Interviewer: The starting design is an antibody Fv against V-type ATP synthase subunit F from Bacillota.

Target: MPKYKIAVIGDKDSILGFKTIGVDTYPVTSSEEALAVLKKLAASDCGVIFLTEELAGELEDVVNELNKRFLPAVVLIPNSKGTLGIGIDQIKKNVEKAIGADILFRKEG

Starting design: VH: QVQLVQSGAEVKKPGSSVKVSCKASGGTDEFVRFHWVRQAPGQGLEYLGYISLSSLSTNYNEKFKGRVTITADKSTSTAYMELSSLRSEDTAVYYCARRMLYDSPRSTEYWGQGTMVTVSS VL: DVVMTQSPLSLPVTLGQPASISCRSSQSLLRNKNSYALYWFQQRPGQSPRRLIYKASNRDSGVPDRFSGSGSGTDFTLKISRVEAEDVGVYYCMQSKKFPETFGQGTKLEIK

This is the structural model for those sequences.
Amino acid sequence: MPKYKIAVIGDKDSILGFKTIGVDTYPVTSSEEALAVLKKLAASDCGVIFLTEELAGELEDVVNELNKRFLPAVVLIPNSKGTLGIGIDQIKKNVEKAIGADILFRKEG
Amino acid sequence: QVQLVQSGAEVKKPGSSVKVSCKASGGTDEFVRFHWVRQAPGQGLEYLGYISLSSLSTNYNEKFKGRVTITADKSTSTAYMELSSLRSEDTAVYYCARRMLYDSPRSTEYWGQGTMVTVSS
Amino acid sequence: DVVMTQSPLSLPVTLGQPASISCRSSQSLLRNKNSYALYWFQQRPGQSPRRLIYKASNRDSGVPDRFSGSGSGTDFTLKISRVEAEDVGVYYCMQSKKFPETFGQGTKLEIK
Repeated sequence: MPKYKIAVIGDKDSILGFKTIGVDTYPVTSSEEALAVLKKLAASDCGVIFLTEELAGELEDVVNELNKRFLPAVVLIPNSKGTLGIGIDQIKKNVEKAIGADILFRKEG
Repeated sequence: QVQLVQSGAEVKKPGSSVKVSCKASGGTDEFVRFHWVRQAPGQGLEYLGYISLSSLSTNYNEKFKGRVTITADKSTSTAYMELSSLRSEDTAVYYCARRMLYDSPRSTEYWGQGTMVTVSS
Repeated sequence: DVVMTQSPLSLPVTLGQPASISCRSSQSLLRNKNSYALYWFQQRPGQSPRRLIYKASNRDSGVPDRFSGSGSGTDFTLKISRVEAEDVGVYYCMQSKKFPETFGQGTKLEIK
């Protein structure tokens, strides 16, 4: 299963825990910075990109276009602040789910 | 700077087809859409449809569905619009426009010079 | 389809004076919070259209600041604070909230 990179883009606090499970982290402070990282990762062998919801503001159409391709899969995640935050255990589950779903979708389509 | 150059003017008979090309030079961003718009002599602007360069997905105005096909070549940043079963009312200048999927301080919308298509018997 | 209605359709203006063009849509163009899918274009005689305003109120790159857009919901306005000779042409509003994109009829701006 080795060939896919998994990345996360977001504010530092929201993405801190992703390093512990082998996800490449890209801390950014604006949607413009997030877009630059998205473009770079879309041109790579990245399989899954997690993106925090607050930074996905003006990027909805870009995310939708990326998700029409086989790779990468872009998955929005809550920011760590407030009731929508994600704990480490949920992060692990979401990554495991994305890897499984990505394989299934590639075979079907 | 991005520049859109369209193919040259065409004179066609009713019932035939026309294919107009639109080549973008100076731009490499794949997160763009090529939109096609036409303008009959002395008339306003009418939207035909688009293609997204990154996914090659298309959407067509239902008014032209079945007669219009939009394609693109990612490697040359070129979009194509083909209109079949031409009628005299299809006589118009056909424009392509390249628009970003996102807004930024640097984003702009670029238009080709237009391609006159004349349909006459 | 969303119907876009412009007024006036003909707009003679004295050089240096303000100009105002109204655009009304048959349904709300609101996308998110205060983001409207309303655009303004200028077409000078013999030229391709050029986008002036995106999302109701944002000037495109290289557009002079004498052009401004405003409005919300279904009612939008393009203003030119001081008309110059180079502003002659036809102005169109366009919506992209609901496919297909649709344009207003156009407003022809002329110098008196």

How does it sit?

Designer: Every structure and outcome here is computed, with none measured. Numbering runs sequentially along each chain, and binder residues carry VH or VL.

The Fv covers a mostly helical surface. VH F31, L101 and Y102 meet around target V62, reaching L35 and L66 between them. Target E65 takes hydrogen bonds from VH S52, S54 and S55 and a salt bridge from VH R33. VH D29, VH E30 and VL K55 pair with target K39, R69 and E58, respectively.

Interviewer: The first round is VH S57→Q + VL K55→R. The serine hydrogen-bonds to target K68, and the lysine pairs with E58. Does the binder attach better?

Designer: No, it is predicted to attach about as before, so the parent sequence stays. Glutamine rests against target K68, and arginine keeps the salt bridge, probably because the positive charge is preserved.

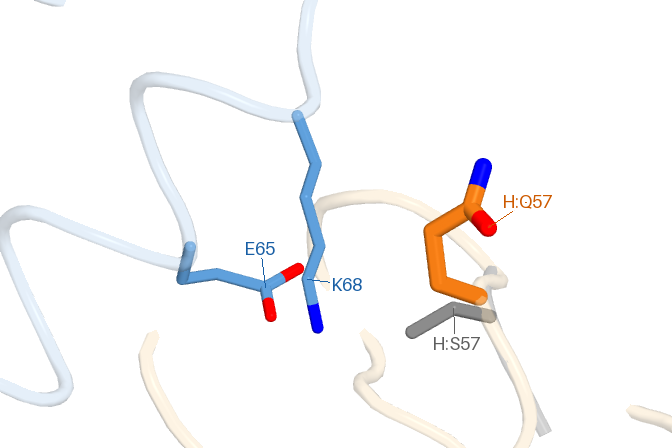
VH S57→Q is shown with the old side chain gray, the new one orange, and target E65 and K68 blue. Throughout, dashed lines are the polar contacts of just the one model drawn; the discussion ignores those that don't recur across predictions.

Interviewer: VH M100→P changes a CDR-H3 residue with no lasting target contact. Tighter or looser?

Designer: Tighter, by prediction, and it enters the parent sequence. Proline makes no lasting contact either, so contacts don't explain the gain. Its ring may restrict the loop carrying VH L101 and Y102.

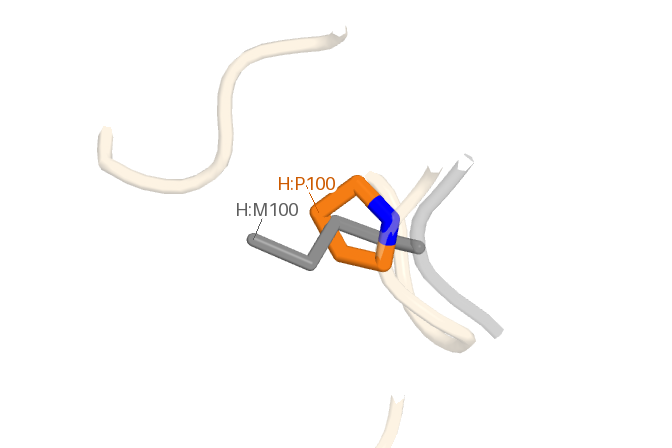
VH M100→P is shown with no target residue close enough to draw.

Interviewer: In VH R33→Y + VL K98→Q, the arginine pairs with target E65, while the lysine has no regular partner. Does binding rise?

Designer: No, predicted binding falls. Tyrosine lies against target D61 without a salt bridge, and glutamine stays unengaged. Losing a positive charge beside this acidic stretch is the likely cost, though neither substitution is isolated.

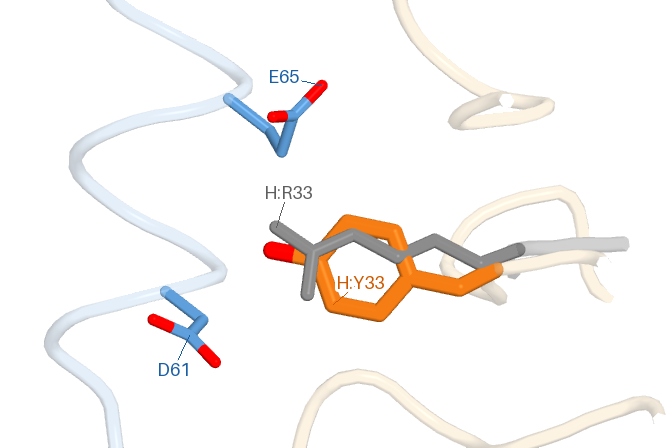
VH R33→Y is shown with target D61 and E65.

Interviewer: Take VH F31→E + VH S54→Y + VH S55→D. The phenylalanine lies on target K39 and L66, both serines bond to E65, and VH S55 also touches target K68. Is attachment better?

Designer: No, it is predicted to be far worse. No reliable pose emerges, so the new contacts are unknown. Plausibly, one added carboxylate faces a hydrophobic patch while the other repels target E65.

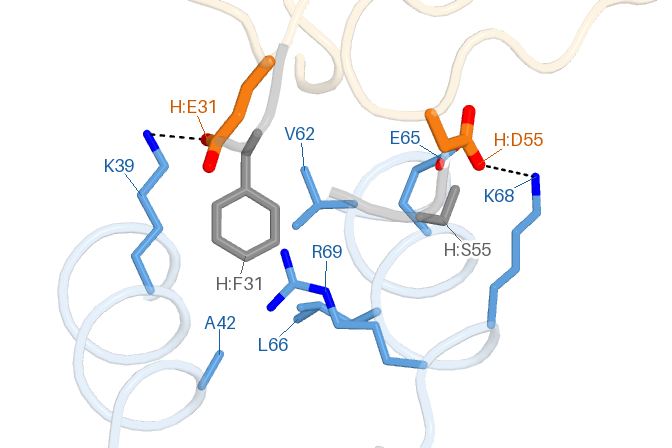
VH F31→E and VH S55→D are shown with target residues including K39, E65, L66 and K68.

Interviewer: What about VH F31→Q + VH S104→N + VL N32→L? Besides that same ring, this replaces a serine grazing target E32 and an asparagine bonded to the backbone of target G57. Tighter or looser?

Designer: Far looser in the prediction, again without a dependable pose. Both rounds put a polar side chain at VH 31, which suggests a need for hydrophobic bulk, but the accompanying substitutions could also be responsible.

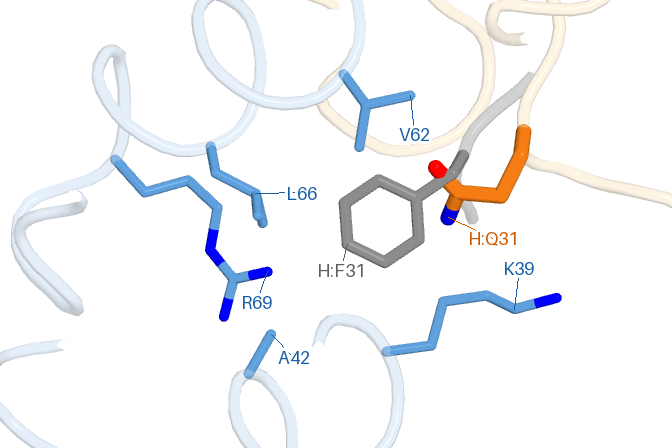
VH F31→Q is shown with target residues including K39, V62 and L66.

Interviewer: VH S55→D + VH S57→Y replaces serines that hydrogen-bond to target E65 and K68, respectively. Does binding rise?

Designer: No, computed binding falls. Aspartate sits near target E65, and tyrosine only brushes K68. Repulsion between the acids probably compounds the loss of hydrogen bonds.

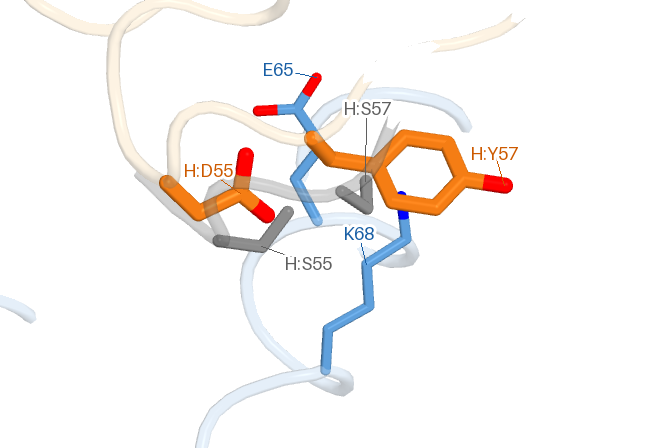
VH S55→D and VH S57→Y are shown with target E65 and K68.

Interviewer: VH F31→W + VH S54→Y changes the ring on target K39 and L66 and a serine bonded to E65. Does the binder attach better?

Designer: Yes, it is predicted to, and both join the parent sequence. Tryptophan also reaches target A42 and V62. Tyrosine lies along E65, L66 and R69 and hydrogen-bonds to R69. Covering more surface likely helps, even though VH K74 now sits near the similarly charged target R69. Either substitution could account for the gain.

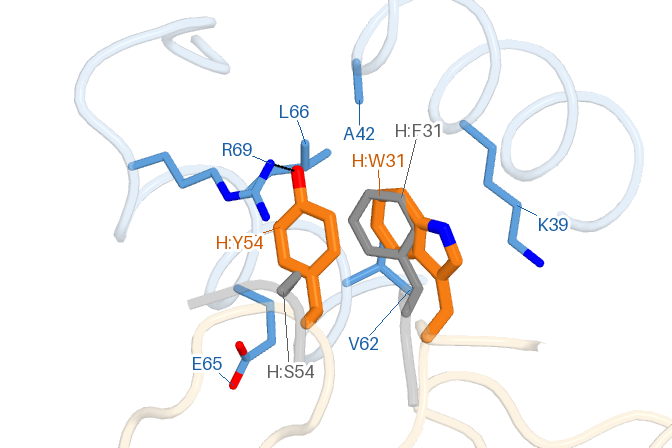
VH F31→W and VH S54→Y are shown with target K39, A42, V62, E65, L66 and R69.

Interviewer: VH S57→G removes a side chain where the binder touches and hydrogen-bonds to target K68. Tighter or looser?

Designer: Neither, really, as modelled, so serine stays. Glycine loses the contact, while VH R33, S52 and Y102 settle against target D61, E65 and E32, respectively, which may compensate.

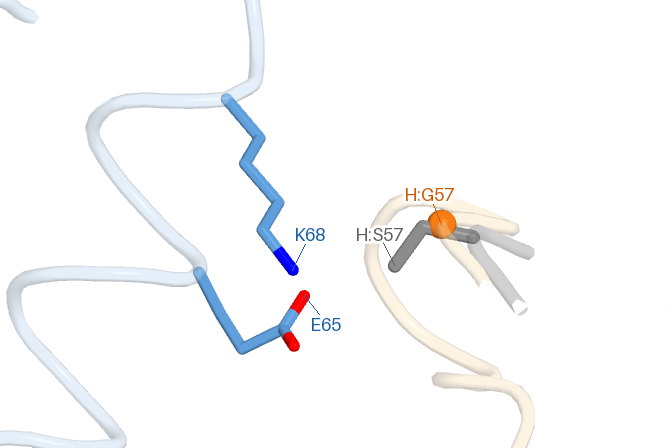
VH S57→G is shown with target E65 and K68.

Interviewer: Consider VH W31→F + VH Y54→L + VL A37→Q. Tryptophan covers target K39, A42, V62 and L66, tyrosine covers E65, L66 and R69, and alanine has no stable contact. Does binding rise?

Designer: Yes, predicted binding rises, making this the parent sequence. Phenylalanine gives up target A42. Leucine keeps tyrosine's packing partners without the hydrogen bonds, and glutamine makes no stable contact. Elsewhere, VH S52 and S57 gain contacts with target E65, VL R31 leans on target E60, and VH K74 no longer crowds target R69.

Hydrophobic packing at VH 54 may matter more than hydrogen bonding, but an indirect effect of VL Q37 is also possible.

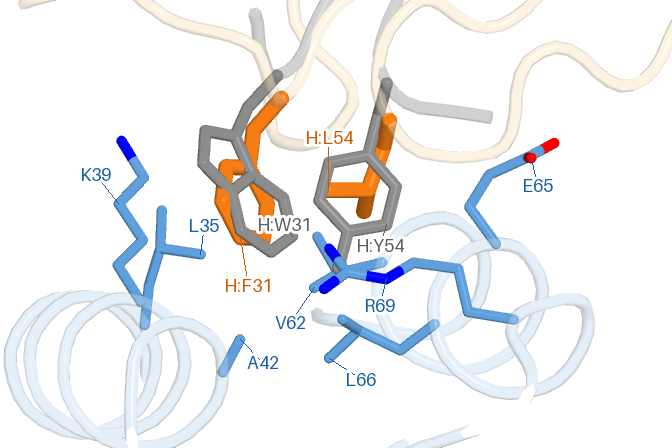
VH W31→F and VH Y54→L are shown with target residues including K39, V62, E65, L66 and R69.

Interviewer: In VH D29→Q + VH S55→L + VL R31→N, the aspartate pairs with target K39, the serine contacts E65 and K68, and the arginine pairs with E60 and D61. Is attachment better?

Designer: No, it is expected to be far weaker, and the binder cannot be placed with confidence. Removing complementary charges from both chains along with a hydroxyl probably costs too many polar contacts at once.

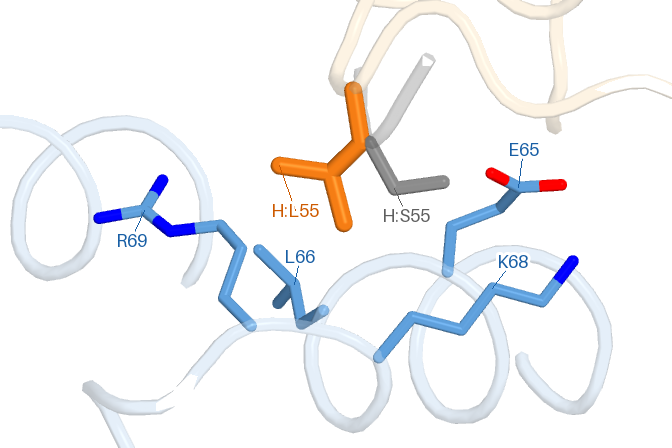
VH S55→L is shown with target E65, L66, K68 and R69.

Interviewer: VH S55→D alone replaces the serine that bonds to target E65 and touches K68. Tighter or looser?

Designer: Looser, the prediction says. Aspartate touches both residues but brings its negative charge beside target E65. VH S57 loses its hydrogen bonds and VH S52 its packing, although VH E30 gains a salt bridge to target R69. This isolates the substitution as costly, probably because repulsion unsettles the neighbouring serines too.

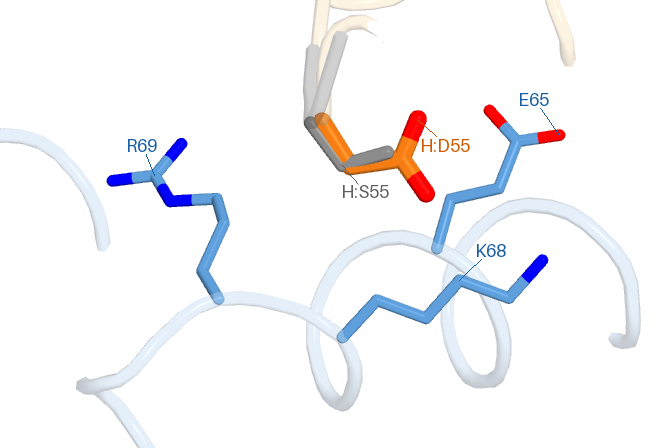
VH S55→D is shown with target E65, K68 and R69.

Interviewer: VH S57→Y alone replaces a serine now bonded to target E65 and K68. Does binding rise?

Designer: No, predicted binding stays flat, and the parent sequence is unchanged. Tyrosine rests on target K68, perhaps offsetting the lost bonds. That points to aspartate as the liability in their earlier pairing, although the parent sequence differs.

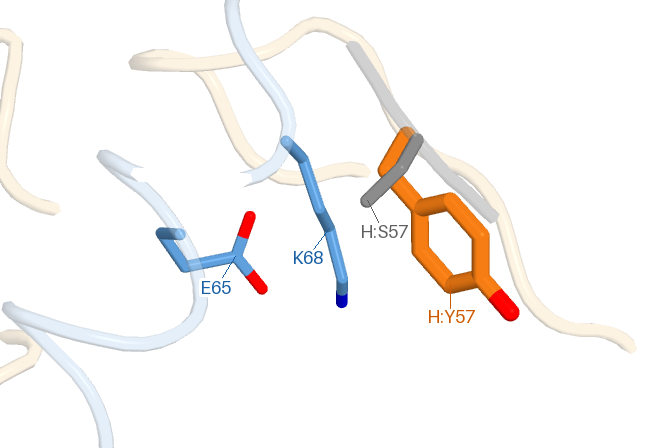
VH S57→Y is shown with target E65 and K68.

Interviewer: Now VH R33→G + VH S57→T + VH L101→T. Arginine pairs with target D61 and E65, serine bonds to E65 and K68, and leucine covers D61, V62 and E65. Does the binder attach better?

Designer: No, it attaches less well in the model. Glycine offers no salt bridges, VH T57 merely rests on target K68, and VH T101 falls short of target E65. VL N32 also loses its bond to target G57. Stripping partners from the target's acidic stretch is the likely cause, though the shares are unclear.

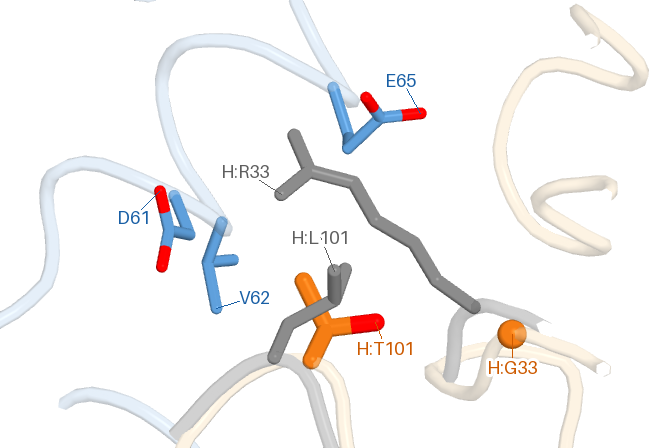
VH L101→T and VH R33→G are shown with target D61, V62 and E65.

Interviewer: With VH S55→H + VL K55→M, the serine contacts target E65 and K68, while the lysine now only skims E58. Tighter or looser?

Designer: Looser, as computed. Histidine bonds to the backbone of target K68 and touches K68 and R69, but the E65 bond is gone. Methionine has no lasting contact. VH S104 gains a bond to target E32, while VL R31 loses packing on target E60. A small hydroxyl seems to suit VH 55, though the lost lysine charge may contribute.

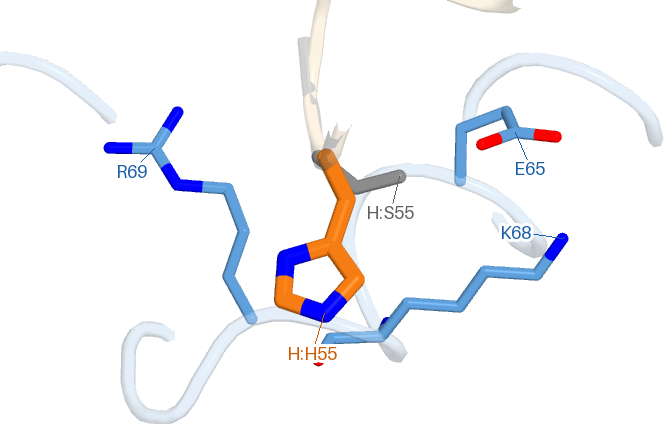
VH S55→H is shown with target E65, K68 and R69.

Interviewer: In VH Y50→F + VH L54→I + VH S57→R, tyrosine grazes target E65 and K68, leucine covers E65, L66 and R69, and serine bonds to E65 and K68. Does binding rise?

Designer: No, it is predicted to fall. Phenylalanine loses touch, isoleucine keeps leucine's partners, and arginine lies against target K68 without serine's bonds. VH R33 also loses its salt bridge to target D61. A thinner polar network may explain it, but no single substitution can be blamed.

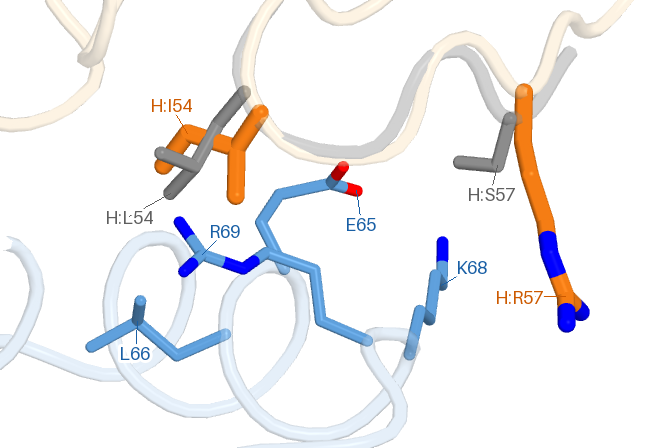
VH L54→I and VH S57→R are shown with target E65, L66, K68 and R69.

Interviewer: Which design ranks highest overall?

Designer: The one carrying VH S54→L + VH M100→P + VL A37→Q relative to the start. Its predicted binding is far better than the starting design's, and its interface is confidently modelled.

Final design: VH: QVQLVQSGAEVKKPGSSVKVSCKASGGTDEFVRFHWVRQAPGQGLEYLGYISLLSLSTNYNEKFKGRVTITADKSTSTAYMELSSLRSEDTAVYYCARRPLYDSPRSTEYWGQGTMVTVSS VL: DVVMTQSPLSLPVTLGQPASISCRSSQSLLRNKNSYQLYWFQQRPGQSPRRLIYKASNRDSGVPDRFSGSGSGTDFTLKISRVEAEDVGVYYCMQSKKFPETFGQGTKLEIK

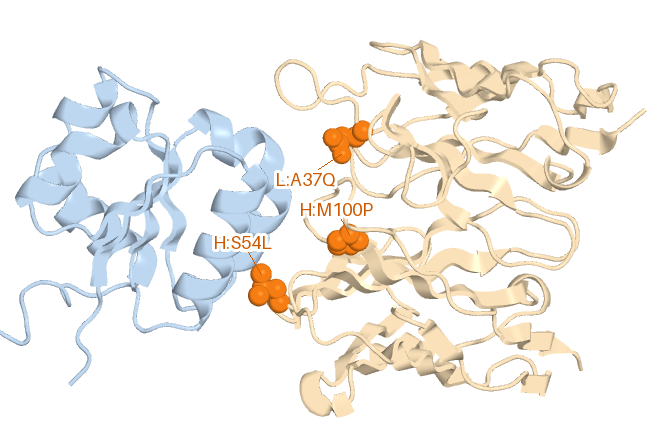
The whole complex shows the target in pale blue, the binder in pale orange, and side chains that differ from the start as orange spheres.

Interviewer: What does this target want from a binder?

Designer: The predictions favor hydrophobic cover around target L35, V62 and L66, supplied by an aromatic ring at VH 31, leucines at VH 54 and 101, and VH Y102. They also favor proline at VH 100, possibly for loop shape.

Around that patch, they favor complementary polar groups: VH R33 against target D61 and E65, VL R31 against target E60 and D61, VH D29 against target K39, and serines at VH 52 and 55 bonding to target E65. VH 57 is more forgiving, tolerating glycine, glutamine or tyrosine.

The clearest thing to avoid is aspartate at VH 55. On the less direct evidence of combined substitutions, the predictions also disfavor bulk there, glutamate or glutamine at VH 31, and removal of the charges that meet target K39, E60, D61 and E65.